# Fitting a nanobody to a bacterial plasmid stabilization protein

A glutamate juts from a helix of the target, a bacterial plasmid stabilization protein, placing a negative charge beside a hydrophobic patch. The structures and outcomes described here are a model's predictions, untested by experiment.

Target sequence: MGRGSATAPGGIPRGPRPRSSGGRSTRESGTTFPVIPITYHEAAETELLNEIGYLELRAPGLGRRFYVEVRRAERLIAQFPESAEEIRPGIRKRILRKFRYSLIYSREADSVLILAVAHHSRRPEYWVGRVRNNDKETKGGA

Starting nanobody: DVQLVESGGGLVQPGGSLRLSCAASESLGKNDFIAWYRQGPGEQRELVAVISSRGITNYADSVKGRFTISRDNAKNMVYLLMSNLRPEDTAVYYCNRLFWEPWGQGTQVTVSS

Here is the predicted structure of the unmutated complex.
């Protein structure tokens, strides 16, 4: 089992050479669309940091591997924001590789908002209170 | 690449306080998490505290309630306020982007009576 998905622990930061060493997506599109910013709801960012800490406590390096997969999912969302399963109108779920978590997100006008970093054992849609209530742009009763 | 330089370590008595500083050589990105780690003699380096660009934090259980991580984005600084220090907090402390690898020299904290 060669496996070499073993990314040396220190080789995952943002600054180094990414997998762009053969980036097929860049070749095929010729020009990537403007990168859509990824932002996090406060509760989702809290979840991310808490899960990293939890996994790192379980085993050294596990939180790092999780974080790599989260960043990978973010990049896929930024490039293809409508490719993941739509689970509610305007809300999509991107399942992480190798970890029982999903990123729950909505496409906003100028960005993507990550609503949850959700472990699959959590109650479905526990994050639903994070939708709309932060975003009362309609003024509700207009 | 961003360089992060630690300072502020020293010798303190049990129960004392210290503030460590982490200076970044340039502005940190919105999605960068900055972390403090520590490594005691003969021990593996452990994650102590993490802070997001907006100030969301997470702490190792061993320091929760005693340490406070904070950041000043205008000055590109991250701080670790350590209170109620105990001998087991003795370590070299490192500041870095979360899970990044070249480590600086760190700053030594020694808690001893």
């Amino acid at each position: 089992m060669g496996r070499g998905s073993a990314t040396a622990p220190g080789g995952i930061p943002r600054g180094p050479r990414p997998r762009s060493s053969g980036g097929r997506s860049t070749r095929e599109s010729g020009t990537t669309f403007p990168v859509i910013p990824i932002t996090y709801h406060e509760a989702a960012e809290t979840e991310l940091l808490n899960e990293i800490g939890y996994l790192e406590l379980r085993a050294p390096g596990l939180g790092r591997r999780f974080y790599v997969e989260v960043r990978r999912a973010e990049r896929l969302i930024a490039q293809f924001p409508e490719s993941a399963e739509e689970i509610r109108p305007g809300i999509r779920k991107r399942i992480l590789r190798k970890f029982r978590y999903s990123l729950i997100y909505s496409r906003e006008a100028d960005s993507v908002l990550i609503l949850a970093v959700a472990h699959h054992s959590r109650r479905p849609e526990y994050w639903v209170g994070r939708v709309r209530n932060n975003d009362k742009e309609t003024k509700g009763g207009a | 690449d961003v360089q992060l330089v630690e300072s502020g370590g020293g010798l303190v008595q049990p129960g004392g306080s210290l503030r460590l500083s982490c200076a970044a050589s340039e502005s940190l990105g919105k999605n960068d998490f900055i972390a403090w780690y520590r490594q005691g003699p003969g021990e593996q380096r452990e994650l102590v505290a993490v802070i997001s660009s907006r100030g969301i934090t997470n702490y190792a259980d061993s320091v929760k309630g005693r340490f406070t991580i904070s950041r000043d984005n205008a000055k590109n600084m991250v701080y670790l306020l350590m209170s109620n220090l105990r001998p087991e907090d003795t370590a070299v402390y490192y500041c870095n982007r979360l899970f990044w690898e070249p480590w600086g020299q760190g700053t030594q904290v020694t808690v001893s009576s």

Residues are numbered sequentially along each chain, not by an antibody convention, and every change was made to the binder.

At the start, that glutamate, target Glu45, formed a hydrogen bond with binder Ser52 and a salt bridge with binder Arg54, both in the CDR2 loop. Binder Phe33, Val50, Ile56 and Asn58 surrounded target Leu49, while Leu98 and Phe99 of CDR3 lay against target Ile52 and Tyr67.

## Mutant 1

It would seem that changing phenylalanine 33 to methionine, threonine 57 to valine and tryptophan 100 to glutamine left predicted affinity lower. In CDR1, Phe33 had spanned target Glu45, Leu48, Leu49 and Tyr67, whereas methionine held only Leu49. Val57 stayed peripheral, and Gln100 let go of target Pro13. Losing the broad ring plausibly mattered, though that change was not isolated. The starting design was kept.

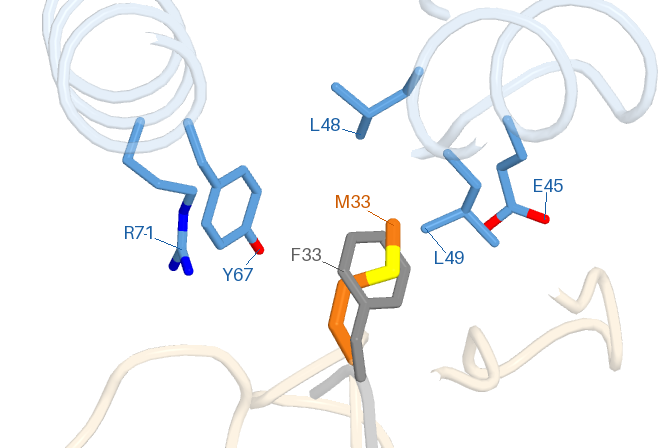
Phenylalanine 33 to methionine near target Glu45, Leu49 and Tyr67, with the old side chain gray, the new one orange and target residues blue. Here and below, any dashes link polar atoms that lie close in one sampled model; the text goes by what most predictions agree on, which may be fewer bonds.

## Mutant 2

Once asparagine 31 to aspartate was introduced, the nanobody was predicted to bind neither more tightly nor more weakly. This CDR1 position only grazed target Tyr67 and Arg71 before and after, perhaps too lightly for the new charge to profit from the arginine. The change was not retained.

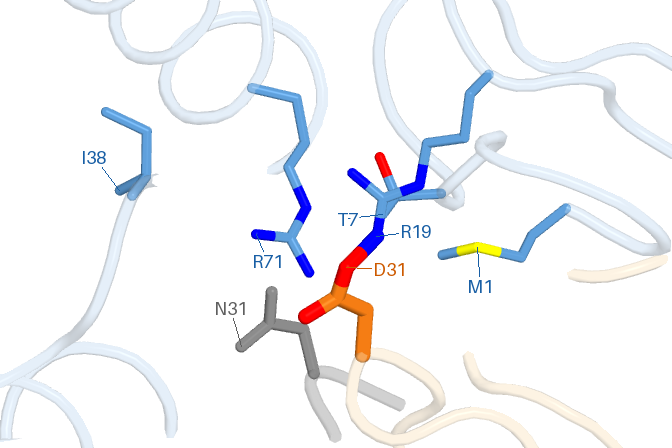
Asparagine 31 to aspartate, with target Ile38 and Arg71.

## Mutant 3

Valine 50 to serine, phenylalanine 99 to tryptophan and glutamate 101 to tryptophan came next, and predicted affinity worsened greatly. The binder sat differently, with Trp99 leaving target Gly63, Arg64 and Tyr67 for Gly53 and Leu57. Small, polar Ser50 scarcely reached target Leu49, and Trp101 found no lasting partner. The larger ring may not have fitted where phenylalanine had.

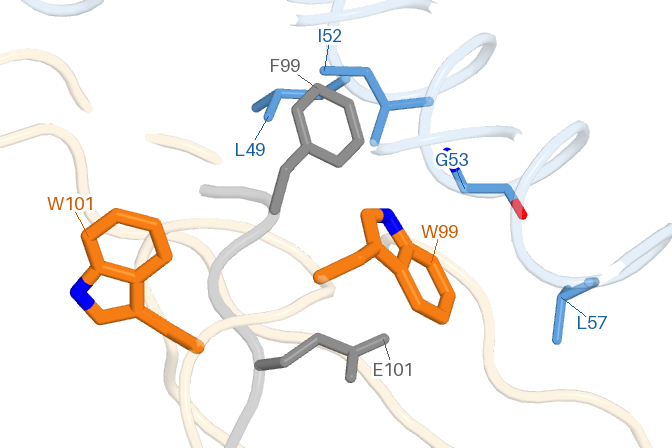
Phenylalanine 99 and glutamate 101 to tryptophan near target Ile52, Gly53 and Leu57, with the old binder overlaid on the new pose.

## Mutant 4

For asparagine 31 to serine, serine 52 to methionine and isoleucine 56 to lysine, the computed verdict was a large loss. The binder could not be placed reliably, so its new contacts were unknown. Methionine could not replace the serine hydroxyl that had bonded to target Glu45, and lysine probably suited target Leu49 less than isoleucine had.

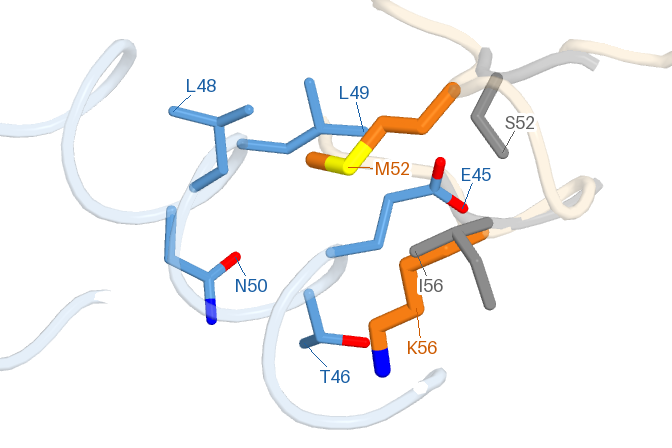
Isoleucine 56 to lysine and serine 52 to methionine, overlaid on the earlier pose near target Glu45, Thr46 and Leu49.

## Mutant 5

No appreciable effect on affinity was expected from glutamate 101 to histidine. The CDR3 glutamate had merely brushed target Gly10, and histidine made no stable contact, so little appeared to be at stake. The starting design remained the best design so far.

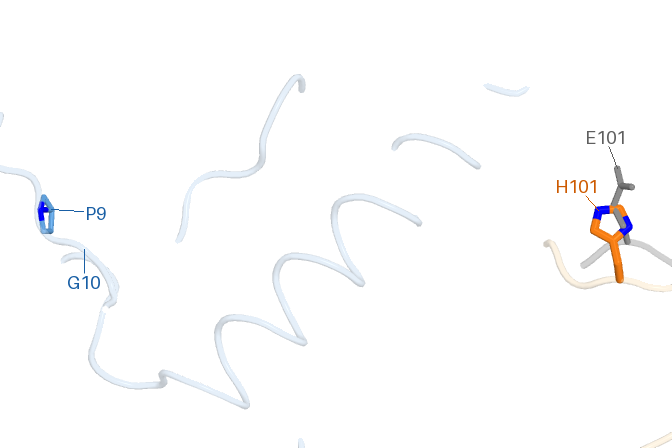
Glutamate 101 to histidine, with target Pro9 and Gly10.

## Mutant 6

With isoleucine 56 to methionine applied, modelled binding was reduced. Isoleucine had rested on target Glu45, Thr46 and Leu49, but methionine only skimmed them as the binder shifted. Both side chains are hydrophobic, which suggests that a compact, branched shape suited this helix surface better than a long, flexible one.

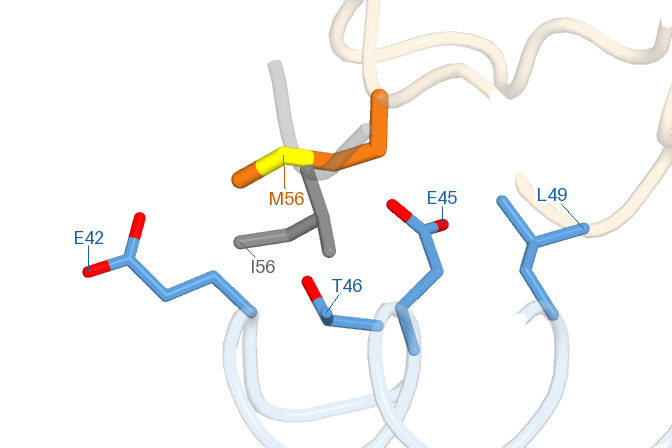
Isoleucine 56 to methionine, with target Glu42, Glu45, Thr46 and Leu49.

## Mutant 7

Changing valine 50 to methionine, leucine 98 to tryptophan and phenylalanine 99 to tyrosine appeared to leave predicted affinity much lower. Met50 reached target Ile52, but both CDR3 positions lost it, and Tyr99 kept only target Arg64. Binder Ser52 also lost its hydrogen bond to target Glu45. Three enlarged side chains may have pushed the binder out of register.

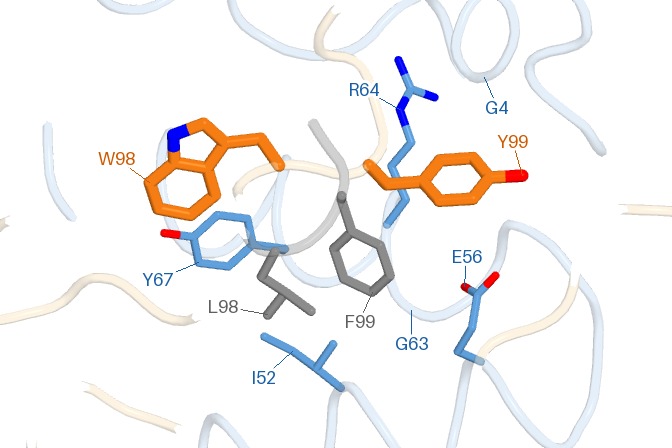
Phenylalanine 99 to tyrosine and leucine 98 to tryptophan, with target Ile52, Arg64 and Tyr67.

## Mutant 8

Once valine 50 to alanine, serine 52 to alanine and leucine 98 to lysine were introduced, the nanobody became a far weaker binder in the model. No dependable arrangement emerged. The changes trimmed a side chain facing target Leu49, removed a hydroxyl bonded to target Glu45 and put a charge at a hydrophobic contact, and any of these could have contributed.

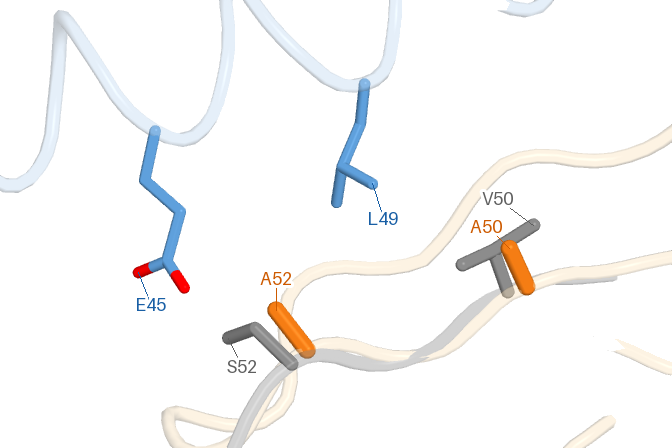
Serine 52 and valine 50 to alanine, with target Glu45 and Leu49.

## Mutant 9

Tryptophan 100 to serine followed, and predicted affinity improved. Serine gave up the tryptophan's contact with target Pro13, and binder Leu98 slipped off target Ile52, losses that do not explain a gain. In the shifted complex, however, the backbone of binder Asn31 bonded to target Arg71, and binder Ile56 and Phe99 reached target Glu42 and Glu56, respectively. Removing bulk from CDR3 perhaps let the binder settle better. This became the best design so far, and Ser100 was carried forward.

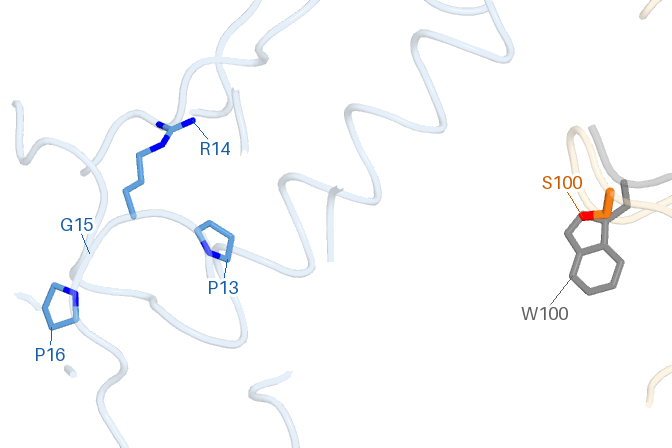
Tryptophan 100 to serine, with target Pro13, Arg14 and Pro16.

## Mutant 10

For asparagine 31 to glycine, arginine 54 to asparagine and isoleucine 56 to valine, the verdict was a heavy predicted loss. Gly31 preserved the backbone bond to target Arg71. Asn54 hydrogen-bonded to target Glu45 but lacked arginine's salt bridge and its bond to the backbone of target Tyr40. Neither Asn54 nor Val56 lay against target Glu42. Lost charge and reach were a likely cause.

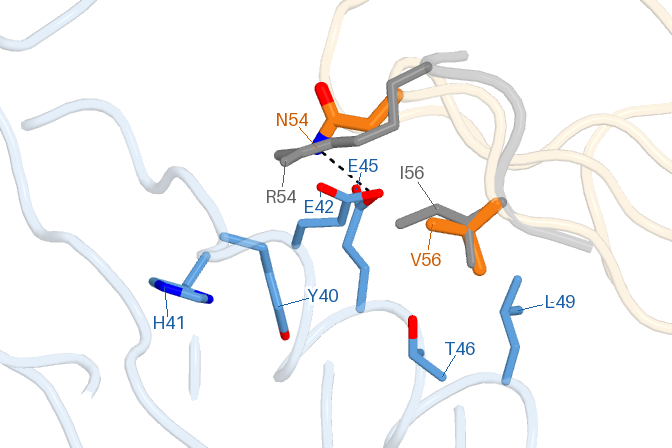
Isoleucine 56 to valine and arginine 54 to asparagine, with target Tyr40, Glu42 and Glu45.

## Mutant 11

The expected effect on affinity of serine 52 to histidine, arginine 54 to leucine and isoleucine 56 to histidine was strongly detrimental. CDR2 lost its polar bonds to target Glu45 and Tyr40, and His56 held only target Thr46. Binder Phe33, Asn58 and Leu98 each shed a contact too, suggesting that this loop helped position the rest of the interface.

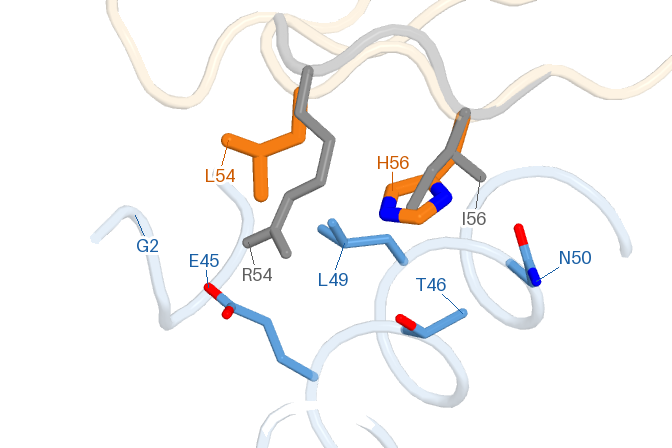
Isoleucine 56 to histidine and arginine 54 to leucine near target Glu45 and Thr46, with the old binder overlaid on the new pose.

## Mutant 12

With isoleucine 56 to threonine applied, predicted binding was maintained. Threonine branches at the same carbon as isoleucine, and it stayed against target Thr46 and Leu49. Its new hydrogen bond to target Glu45 may have offset the packing lost there and at Glu42. The best design so far kept isoleucine.

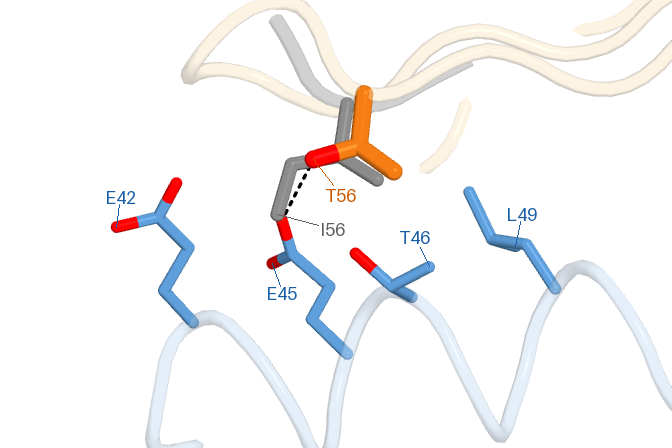
Isoleucine 56 to threonine, with target Glu42, Glu45, Thr46 and Leu49.

## Mutant 13

It would seem that asparagine 31 to tyrosine, valine 50 to glutamate and serine 52 to tyrosine left computed affinity far lower. The binder's placement was too uncertain to read contacts from. A carboxylate would be a poor neighbour for target Leu49, and tyrosine may have overfilled the space where serine had met target Glu45.

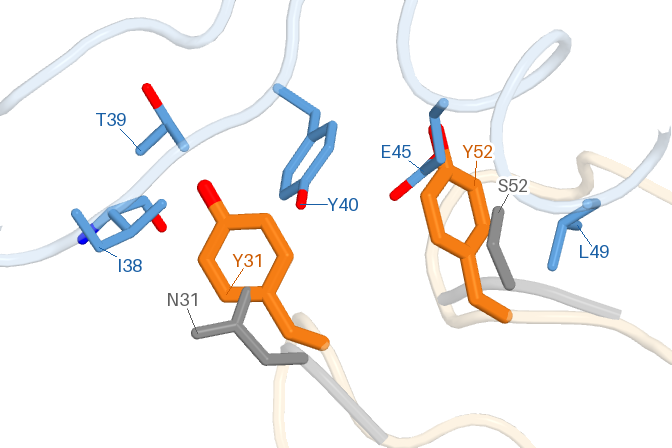
Asparagine 31 and serine 52 to tyrosine, overlaid on the earlier pose near target Ile38, Tyr40 and Glu45.

## Mutant 14

Once phenylalanine 33 to tyrosine, asparagine 58 to arginine and phenylalanine 99 to glutamate were introduced, predicted binding became much weaker. Tyr33 kept the ring's contacts and added a hydrogen bond to target Glu45, while Arg58 lost the one to target Asn50. Glu99 retained target Tyr67 but abandoned Ile52, Glu56, Gly63 and Arg64. Replacing that well-seated ring with a charge was plausibly costly.

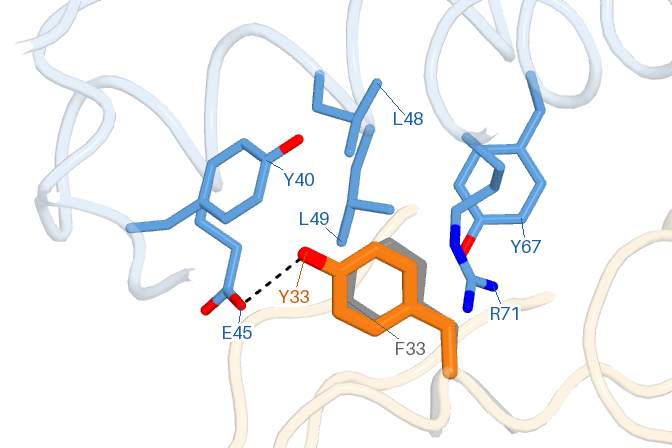
Phenylalanine 33 to tyrosine, with target Glu45, Leu48, Leu49 and Tyr67.

## Mutant 15

Next came phenylalanine 33 to serine, arginine 54 to glutamine and threonine 57 to serine, and modelled affinity worsened sharply. No trustworthy complex resulted. Binder Thr57 had hardly touched the target, so the likelier causes were removing the ring over target Leu48 and Leu49 and the positive charge beside target Glu45.

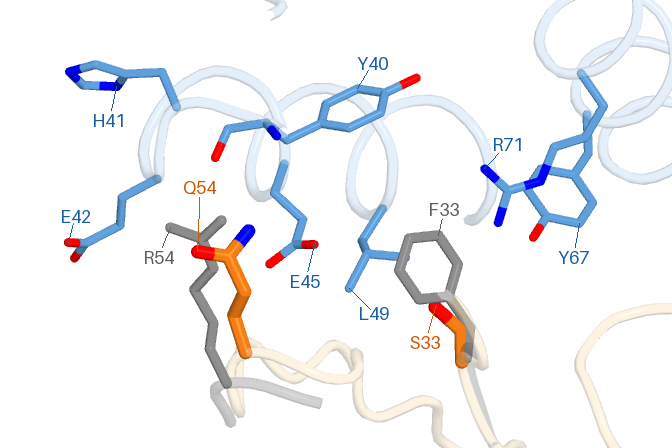
Arginine 54 to glutamine and phenylalanine 33 to serine, overlaid on the earlier pose near target Tyr40, Glu45 and Tyr67.

## Mutant 16

For threonine 57 to serine, asparagine 58 to valine and leucine 98 to asparagine, the computed verdict was a loss. Ser57 made no lasting contact. Val58 still lay on target Leu49 and Asn50 but had no amide to bond to the latter. Asn98 stayed against target Tyr67, while binder Phe99 left target Gly63. The missing bond and a more polar neighbour for the tyrosine may both have counted.

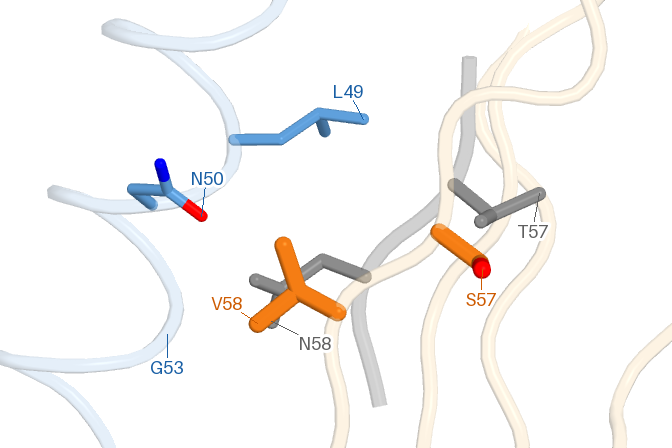
Asparagine 58 to valine and threonine 57 to serine, with target Leu49, Asn50 and Gly53.

## Mutant 17

The predicted effect on affinity of valine 50 to leucine, arginine 54 to methionine and leucine 98 to isoleucine was severely detrimental. Met54 lay along target Glu42 and Glu45 without arginine's polar bonds. Leu50 kept target Leu49, but Ile98 loosened from target Tyr67, and binder Asn58 lost both its contacts. New contacts from binder Leu47 to target Glu56 and from the binder's Phe99 backbone to target Arg64 apparently could not compensate.

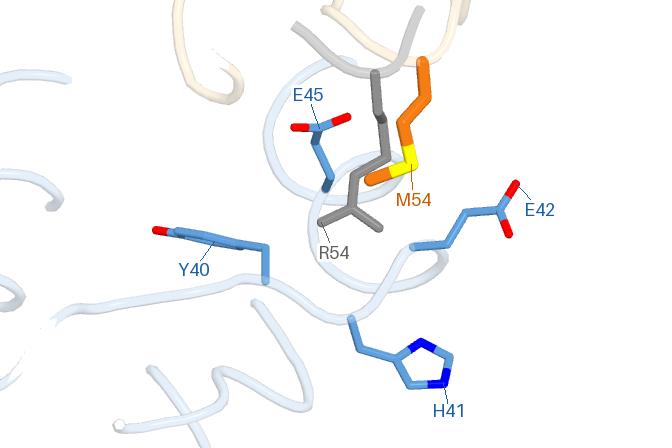
Arginine 54 to methionine, with target Tyr40, Glu42 and Glu45.

## Mutant 18

With asparagine 31 to aspartate, aspartate 32 to glutamate and phenylalanine 33 to tyrosine applied, predicted binding was enhanced. Asp31 kept the backbone bond to target Arg71, and position 32 still had no stable partner. Tyr33 preserved the ring's packing and hydrogen-bonded to target Glu45, against which binder Arg54 lost packing but kept its salt bridge. The added hydroxyl is an attractive explanation, but it was never tested alone and had accompanied a large loss in mutant 14. All three changes were kept.

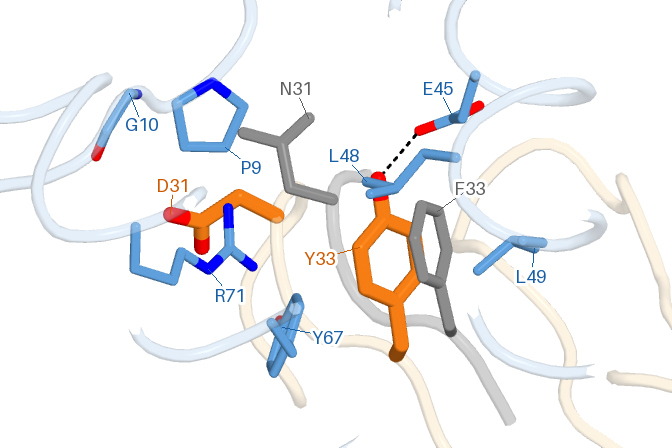
Phenylalanine 33 to tyrosine and asparagine 31 to aspartate, with target Glu45, Tyr67 and Arg71.

## What this target wants from a binder

Mutant 18 was the best design overall, differing from the start by Asp31, Glu32, Tyr33 and Ser100. It was predicted to bind far better than the starting nanobody, with a confidently modelled interface.

Final nanobody: DVQLVESGGGLVQPGGSLRLSCAASESLGKDEYIAWYRQGPGEQRELVAVISSRGITNYADSVKGRFTISRDNAKNMVYLLMSNLRPEDTAVYYCNRLFSEPWGQGTQVTVSS

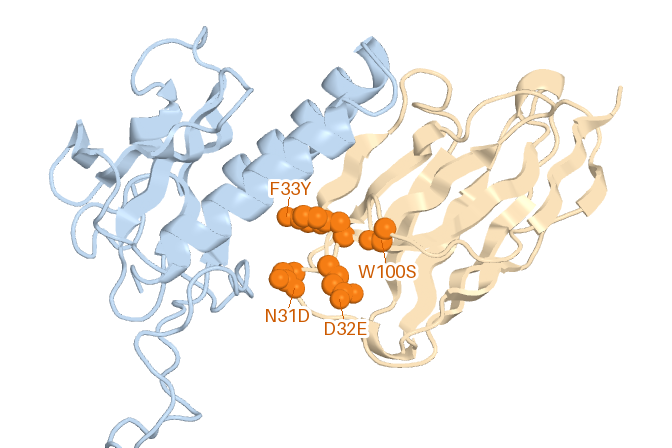
The final complex, with the target pale blue, the binder pale orange and side chains that differ from the start as orange spheres.

The predictions favor surrounding target Glu45 with polar partners from the binder: a small hydroxyl at 52, arginine at 54 and a tyrosine at 33 whose ring also covers target Leu48, Leu49 and Tyr67. Around target Leu49, they favor binder Val50, a branched isoleucine or threonine at 56, and Asn58 to bond to target Asn50. In CDR3, they favor Leu98 and Phe99 against target Tyr67, and serine over tryptophan at 100.

They disfavor methionine at binder position 56. They also disfavor removing the ring at 33 or the charge at 54, enlarging 52, and adding charge or bulk at 50, 98 or 99, although these warnings are less certain because they rest on mutants with several changes.